Researcher: How does a nanobody grip a helical surface where charged side chains, which favor water, lie beside greasy ones, which favor burial? The target is DNA polymerase subunit beta from Bacteroidales, possibly a single domain of it.

Target sequence: MRSLNEYIEIIRKCSDVLRSYFGVTSLRIFGSVARNEQKEDSDVDVCVDMKPNLFLHVELKKFLEEQFGCPVDVVRFHKNMNDFLRRQIEKDGILISL

Starting nanobody: EVQLVESGGGLVQPGRSLTLSCAASGFTVSSFIMGWYRQAPGKQRELVAAIVNERALAADSVKGRFTISRDNAKNSIYLQMNSLRPEDTALYYCAATDLRSSSTDKYWGQGTQVTVSS

Co-folded model of the target and the binder:
């Protein structure tokens, strides 16, 4: 089971790929991993700033799952997103500059 | 000792193809994030293509024209560059990042010059 810092290290190693291929300009880890409450079977929740693109969204989810070795839920930040989800990200989100 | 040695650069005409090679020593290329970067005069170094685990990816600016590949037996990576344009003119670098290290630092080669000019 990986710690938050281990996930951050993986993301930083992939930052050039995240920016240059996926167009991700910023990434937050949130949810149980950000709160240090993850269990062995926990998903990793990430919120990304990127242009809307369904193909790249699916590819990004797959890419991160490959690097993390566990399921990853990817949401794209936008101002009309679900209020509960937005507050969760704002409360718990750990910003990783790319 | 980690070493990356690029080769294959040169002067080519627009529209032609070129293959860059990077021979690695001191580590196994399959255990690292391997990438090709380029730097044109007056510009920042930019990622061109990378292999992360088993996934080969190319930057938007070269997608469809450049392909990164890896040969584990030769401990090498390659960049196939097709339909070359004058704006591809740059010093091309091979880079490696250890996936299992706590460090995010990259190892860099010396670079190989690619010049696309008529």
């Amino acid at each position: 089971m990986r710690s938050l810092n281990e996930y951050i290290e993986i993301i930083r190693k992939c930052s050039d790929v995240l920016r240059s291929y996926f167009g991700v300009t910023s990434l937050r880890i949130f949810g149980s991993v950000a709160r240090n409450e993850q269990k062995e079977d926990s998903d990793v929740d990430v919120c990304v700033d990127m242009k809307p693109n369904l193909f790249l969204h699916v590819e990004l989810k797959k890419f991160l799952e490959e690097q993390f070795g566990c399921p990853v839920d990817v949401v794209r930040f936008h101002k009309n997103m679900n209020d509960f989800l937005r507050r969760q990200i704002e409360k718990d989100g750990i910003l990783i500059s790319l | 000792e980690v070493q990356l040695v690029e080769s294959g650069g040169g002067l080519v005409q627009p529209g032609r193809s070129l293959t860059l090679s990077c021979a690695a020593s001191g580590f196994t290329v399959s255990s690292f994030i391997m990438g090709w970067y380029r730097q044109a005069p007056g510009k920042q170094r930019e990622l061109v293509a990378a292999i992360v685990n088993e996934r080969a990816l190319a930057a938007d600016s070269v997608k469809g024209r450049f392909t990164i590949s890896r040969d584990n037996a030769k401990n090498s990576i390659y960049l196939q560059m097709n339909s070359l344009r004058p704006e591809d003119t740059a010093l091309y670098y091979c880079a490696a990042t250890d996936l299992r290290s706590s460090s995010t630092d990259k190892y860099w080669g010396q670079g190989t010059q690619v010049t696309v000019s008529s």

Modeller: Every structure and binding outcome here is a computed prediction, not a measurement. Numbering runs sequentially along each chain and follows no antibody scheme. Each candidate is compared with the template, the best design so far.

Researcher: Does A50F, in the binder's CDR2 loop, leave affinity intact?

Modeller: No, predicted affinity drops, so alanine stays. A50 only grazes target V17, and phenylalanine cannot be placed reliably. The ring may lack room, but no contacts confirm that.

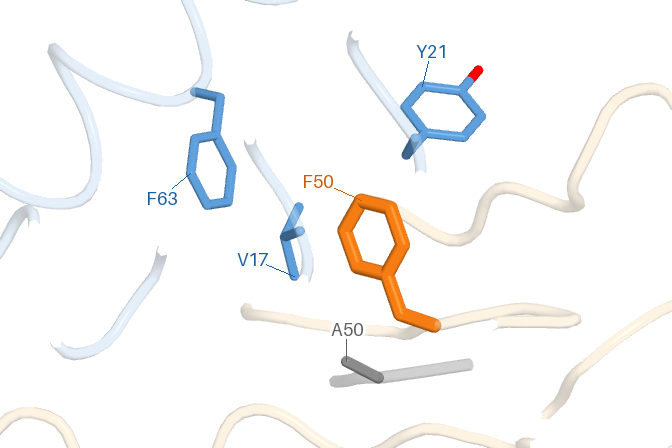
A50F near target V17, Y21 and F63, with the old side chain gray, the new one orange and target residues blue. Each close-up shows one of several predicted models, with close polar atoms joined by dashes; the description keeps to bonds found in a majority of the models.

Researcher: Does R55W, also in CDR2, give better affinity than the template has?

Modeller: Yes, far better predicted affinity, and this becomes the template. Arginine rests on target F63 and forms a salt bridge with E66. Tryptophan lies against target E59, K62 and F63 and hydrogen-bonds to E66. In this setting, its ring plausibly helps by covering more helix while still offering a polar group.

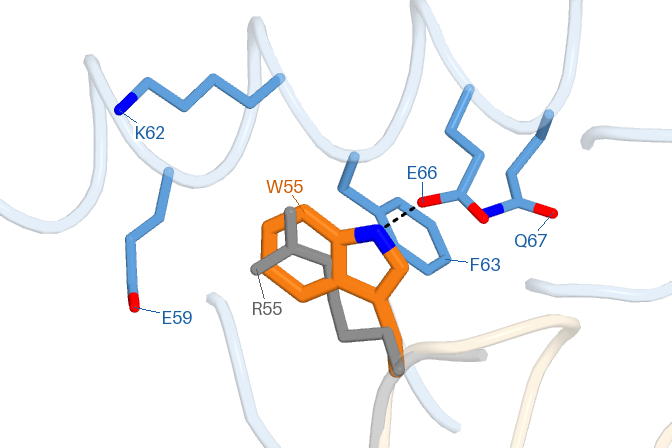
R55W with target E59, K62, F63 and E66.

Researcher: Is L99E, in CDR3, likely to strengthen binding?

Modeller: No, it is predicted to be neutral, and leucine stays. Both residues hydrogen-bond to target K13 through their backbone, which may explain why the added charge matters little.

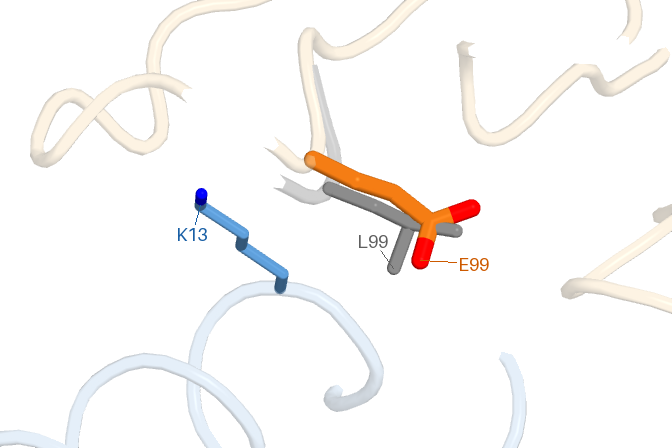
L99E beside target K13.

Researcher: Describe the change in predicted affinity from A59Y in CDR2.

Modeller: Predicted affinity falls sharply, so alanine stays. Tyrosine presses on target S20, which alanine only brushes, but binder D60 loses its backbone hydrogen bond to S20. Binder N53 and E54 also meet target E66, bringing two negative charges close. The bulky ring probably shifts the loop.

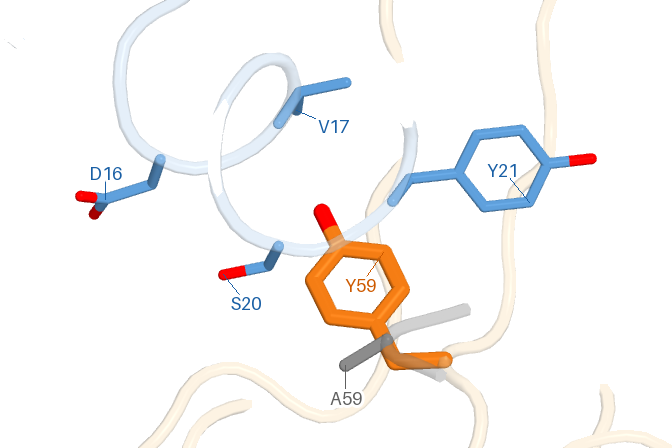
A59Y with target D16, V17, S20 and Y21.

Researcher: Does L57M, in CDR2, leave affinity intact?

Modeller: No, modelled affinity drops, and leucine stays. Leucine sits against target Y21 and F63. Methionine also reaches target V17 and F22, while binder V52 loses contact with target Q67. The extra reach may not repay the cost of ordering a more flexible chain.

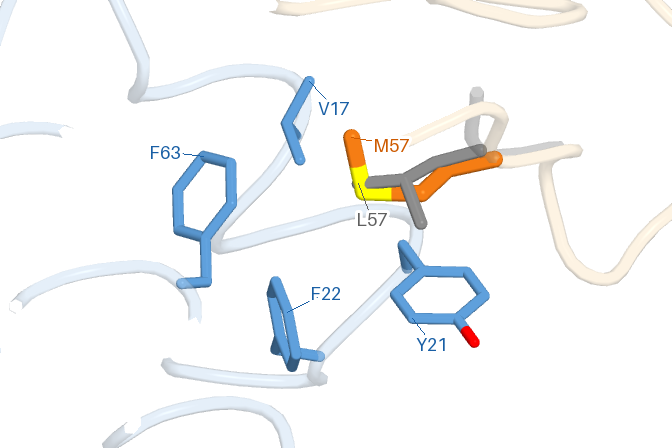
L57M among target V17, Y21, F22 and F63.

Researcher: Does W55L give better affinity than the template has?

Modeller: No, far poorer predicted affinity, so tryptophan stays. Leucine keeps target F63 but loses E59, K62 and the hydrogen bond to E66. The backbone bond between binder D60 and target S20 also goes. A shorter, purely greasy side chain seems insufficient here.

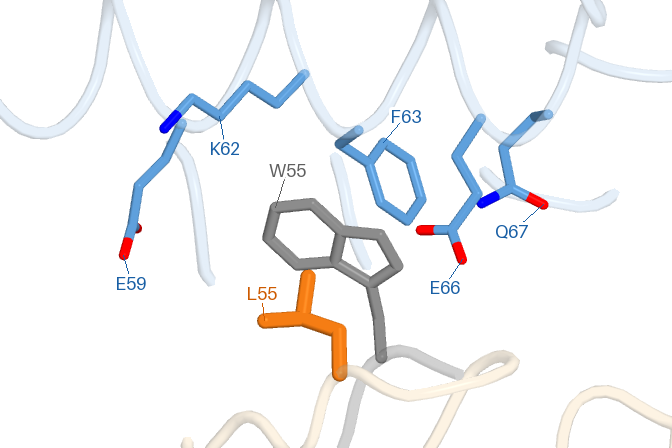
W55L with target E59, K62, F63 and E66.

Researcher: Is L57I likely to strengthen binding?

Modeller: No, it is expected to weaken it, and leucine stays. Isoleucine keeps target Y21 but trades F63 for V17, and binder D60 loses its bond to target S20. Branching nearer the backbone probably fits this hydrophobic patch less well.

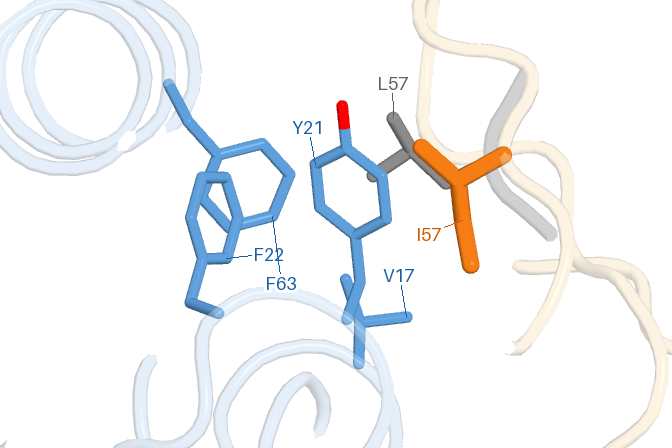
L57I among target V17, Y21, F22 and F63.

Researcher: How does predicted affinity change with E54K in CDR2?

Modeller: It holds steady, and the template is unchanged. Glutamate hardly meets target E66, whereas lysine leans on it. Opposite charges ought to attract, so the contacts leave the lack of gain unexplained.

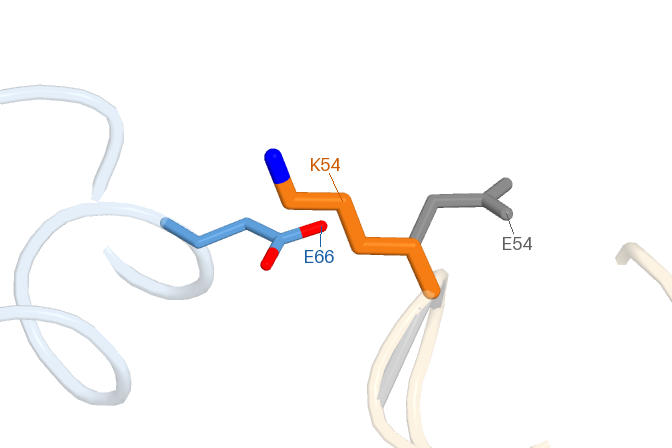
E54K beside target E66.

Researcher: Does A58P, in CDR2, leave affinity intact?

Modeller: Predicted affinity actually increases, making this the template. Proline settles against target Y21, which alanine only skims. Binder L57 gains target V17, though binder V52 loses target Q67. Proline's ring suits an aromatic neighbor and may also steady the backbone.

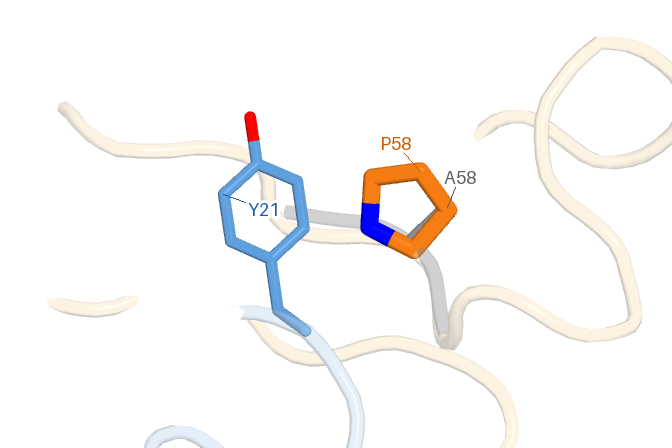
A58P beside target Y21.

Researcher: Do W55S, P58G and L99W together give better affinity than the template has?

Modeller: No, far poorer predicted affinity, and none is kept. Serine retains target F63 and the hydrogen bond to E66 but loses E59 and K62. Glycine nearly lets go of target Y21. Binder W99 keeps its backbone bond and adds packing against target I10, K13 and C14. Elsewhere, CDR2 picks up contacts while binder T97 loses target K13. Shrinking the two CDR2 residues may outweigh the gains, but no mutation can be blamed individually.

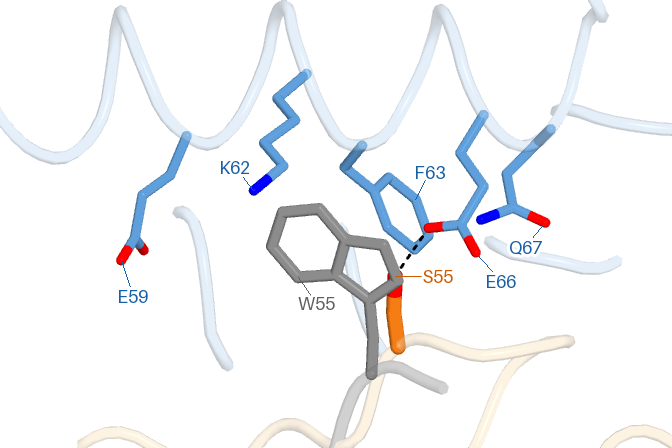
W55S with target E59, K62, F63 and E66.

Researcher: Is L57Q likely to strengthen binding?

Modeller: No, it is predicted to weaken it greatly, so leucine stays. Glutamine keeps target Y21 but loses V17 and F63. Binder W55 shifts toward target Y21 and F22, giving up K62 and its bond to E66, and binder P58 loses target Y21. A polar amide seems ill suited to this greasy patch.

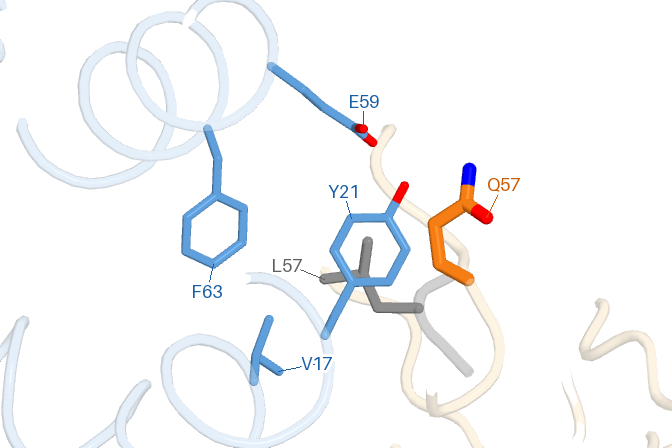
L57Q with target V17, Y21, E59 and F63.

Researcher: Describe the change in predicted affinity from N53G in CDR2.

Modeller: Predicted affinity holds steady, and the template stands. Asparagine hydrogen-bonds to target Q67, while glycine makes no lasting contact. That bond may be worth little because water can replace it.

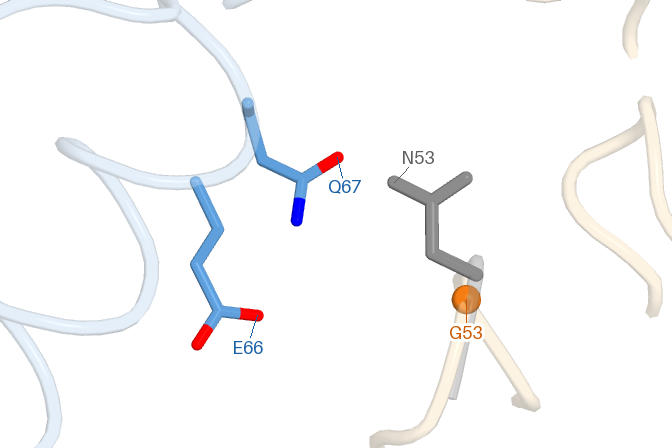
N53G near target E66 and Q67.

Researcher: Does W55R leave affinity intact?

Modeller: Yes, predicted affinity is intact, though the template keeps tryptophan. Arginine gives up target E59 and K62 but lies against F63 and E66, forming a salt bridge with the latter. Tryptophan was far ahead before the binder carried P58, so the preference seems to depend on the surrounding loop. The contacts don't fully explain why.

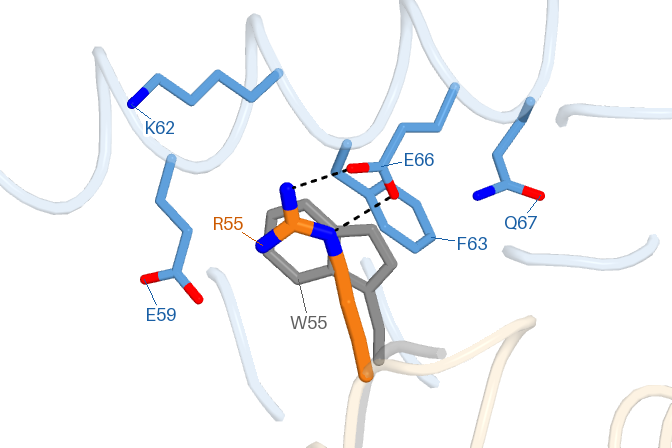
W55R with target E59, K62, F63 and E66.

Researcher: Do I33M in CDR1, N53Q in CDR2 and T97I in CDR3 give better affinity than the template has?

Modeller: Yes, better predicted affinity, and all three enter the template. Binder residue 33 moves its contact from target K13 to C14. Glutamine keeps the hydrogen bond to target Q67 and also reaches E66. Isoleucine, like threonine, rests on target K13 and may better suit its hydrocarbon stem. The credit cannot be divided among them.

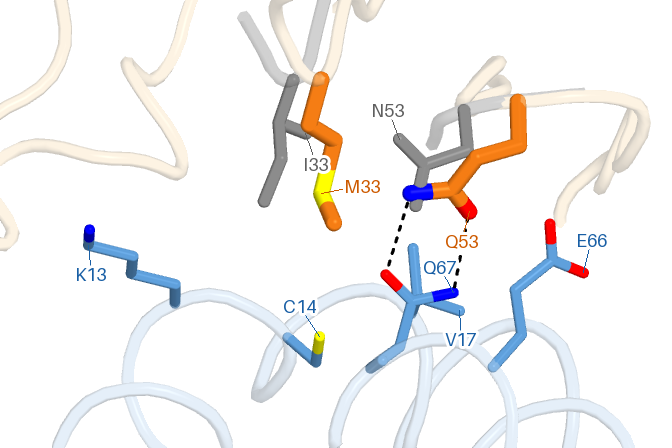
I33M and N53Q with target K13, C14, V17, E66 and Q67.

Researcher: Is L57A likely to strengthen binding?

Modeller: No, computed binding is much weaker, and leucine stays. Alanine touches target Y21 but loses V17 and F63. Binder W55 again shifts toward target Y21 and F22, swapping its hydrogen bond from E66 to E59, and binder P58 loses target Y21. Leucine apparently both fills the patch and positions its neighbors.

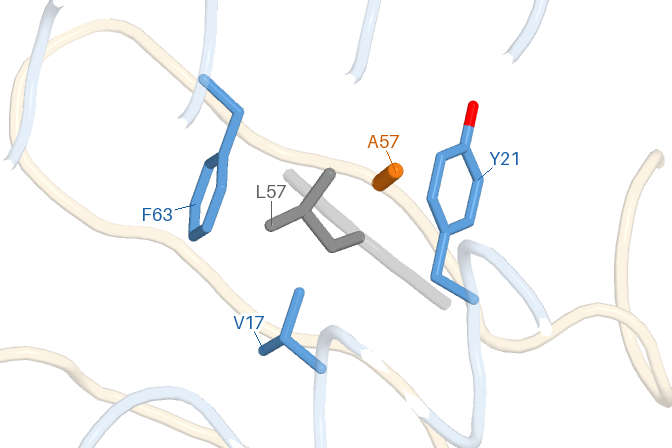
L57A with target V17, Y21 and F63.

Researcher: How does predicted affinity change with M33Y?

Modeller: It holds steady, so methionine stays. Tyrosine contacts target V17 in place of C14, and binder V52 loses target F63. The position seems to accept different ways of meeting the helix.

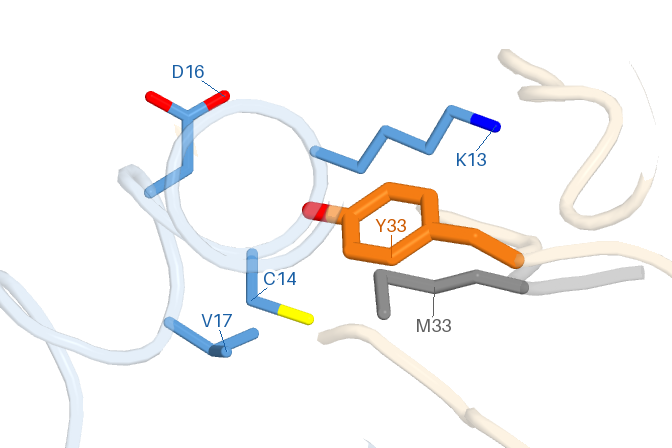
M33Y with target K13, C14, D16 and V17.

Researcher: Which candidate is best overall?

Modeller: The one carrying I33M, N53Q, R55W, A58P and T97I. It is predicted to bind far better than the start, with a confidently modelled interface.

Final sequence: EVQLVESGGGLVQPGRSLTLSCAASGFTVSSFMMGWYRQAPGKQRELVAAIVQEWALPADSVKGRFTISRDNAKNSIYLQMNSLRPEDTALYYCAAIDLRSSSTDKYWGQGTQVTVSS

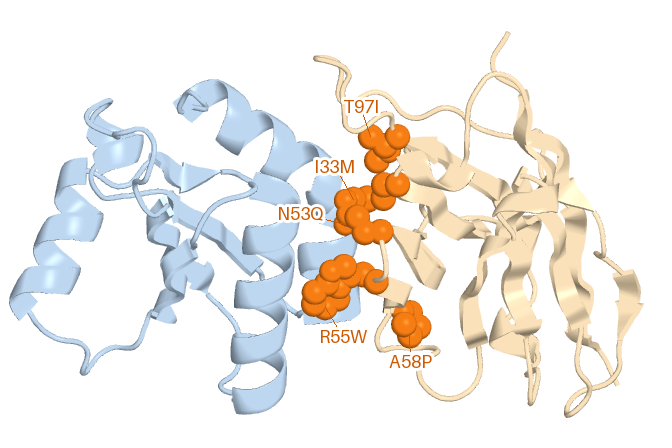
The whole final complex, with the target pale blue, the binder pale orange and side chains that differ from the start as orange spheres.

Researcher: What does this target want from a binder?

Modeller: The predictions favor a CDR2 fitted to target V17, Y21 and F63. Binder position 57 prefers leucine over smaller, polar, more flexible or differently branched alternatives, with proline beside it at 58. Position 55 favors a large side chain that both covers target F63 and bonds to E66: tryptophan or, with P58 present, arginine.

In the modelled interface, the binder's CDR3 backbone holds target K13, binder Y37 and K106 bond to target D16, and binder L47 covers target D16, V17 and S20. Binder positions 33, 53, 54 and 99 tolerate the single mutations tried, and M33, Q53 and I97 are favored as a set.

The predictions argue against aromatic bulk at binder positions 50 and 59, against shortening 55, and against changes that cost the backbone hydrogen bond between binder D60 and target S20.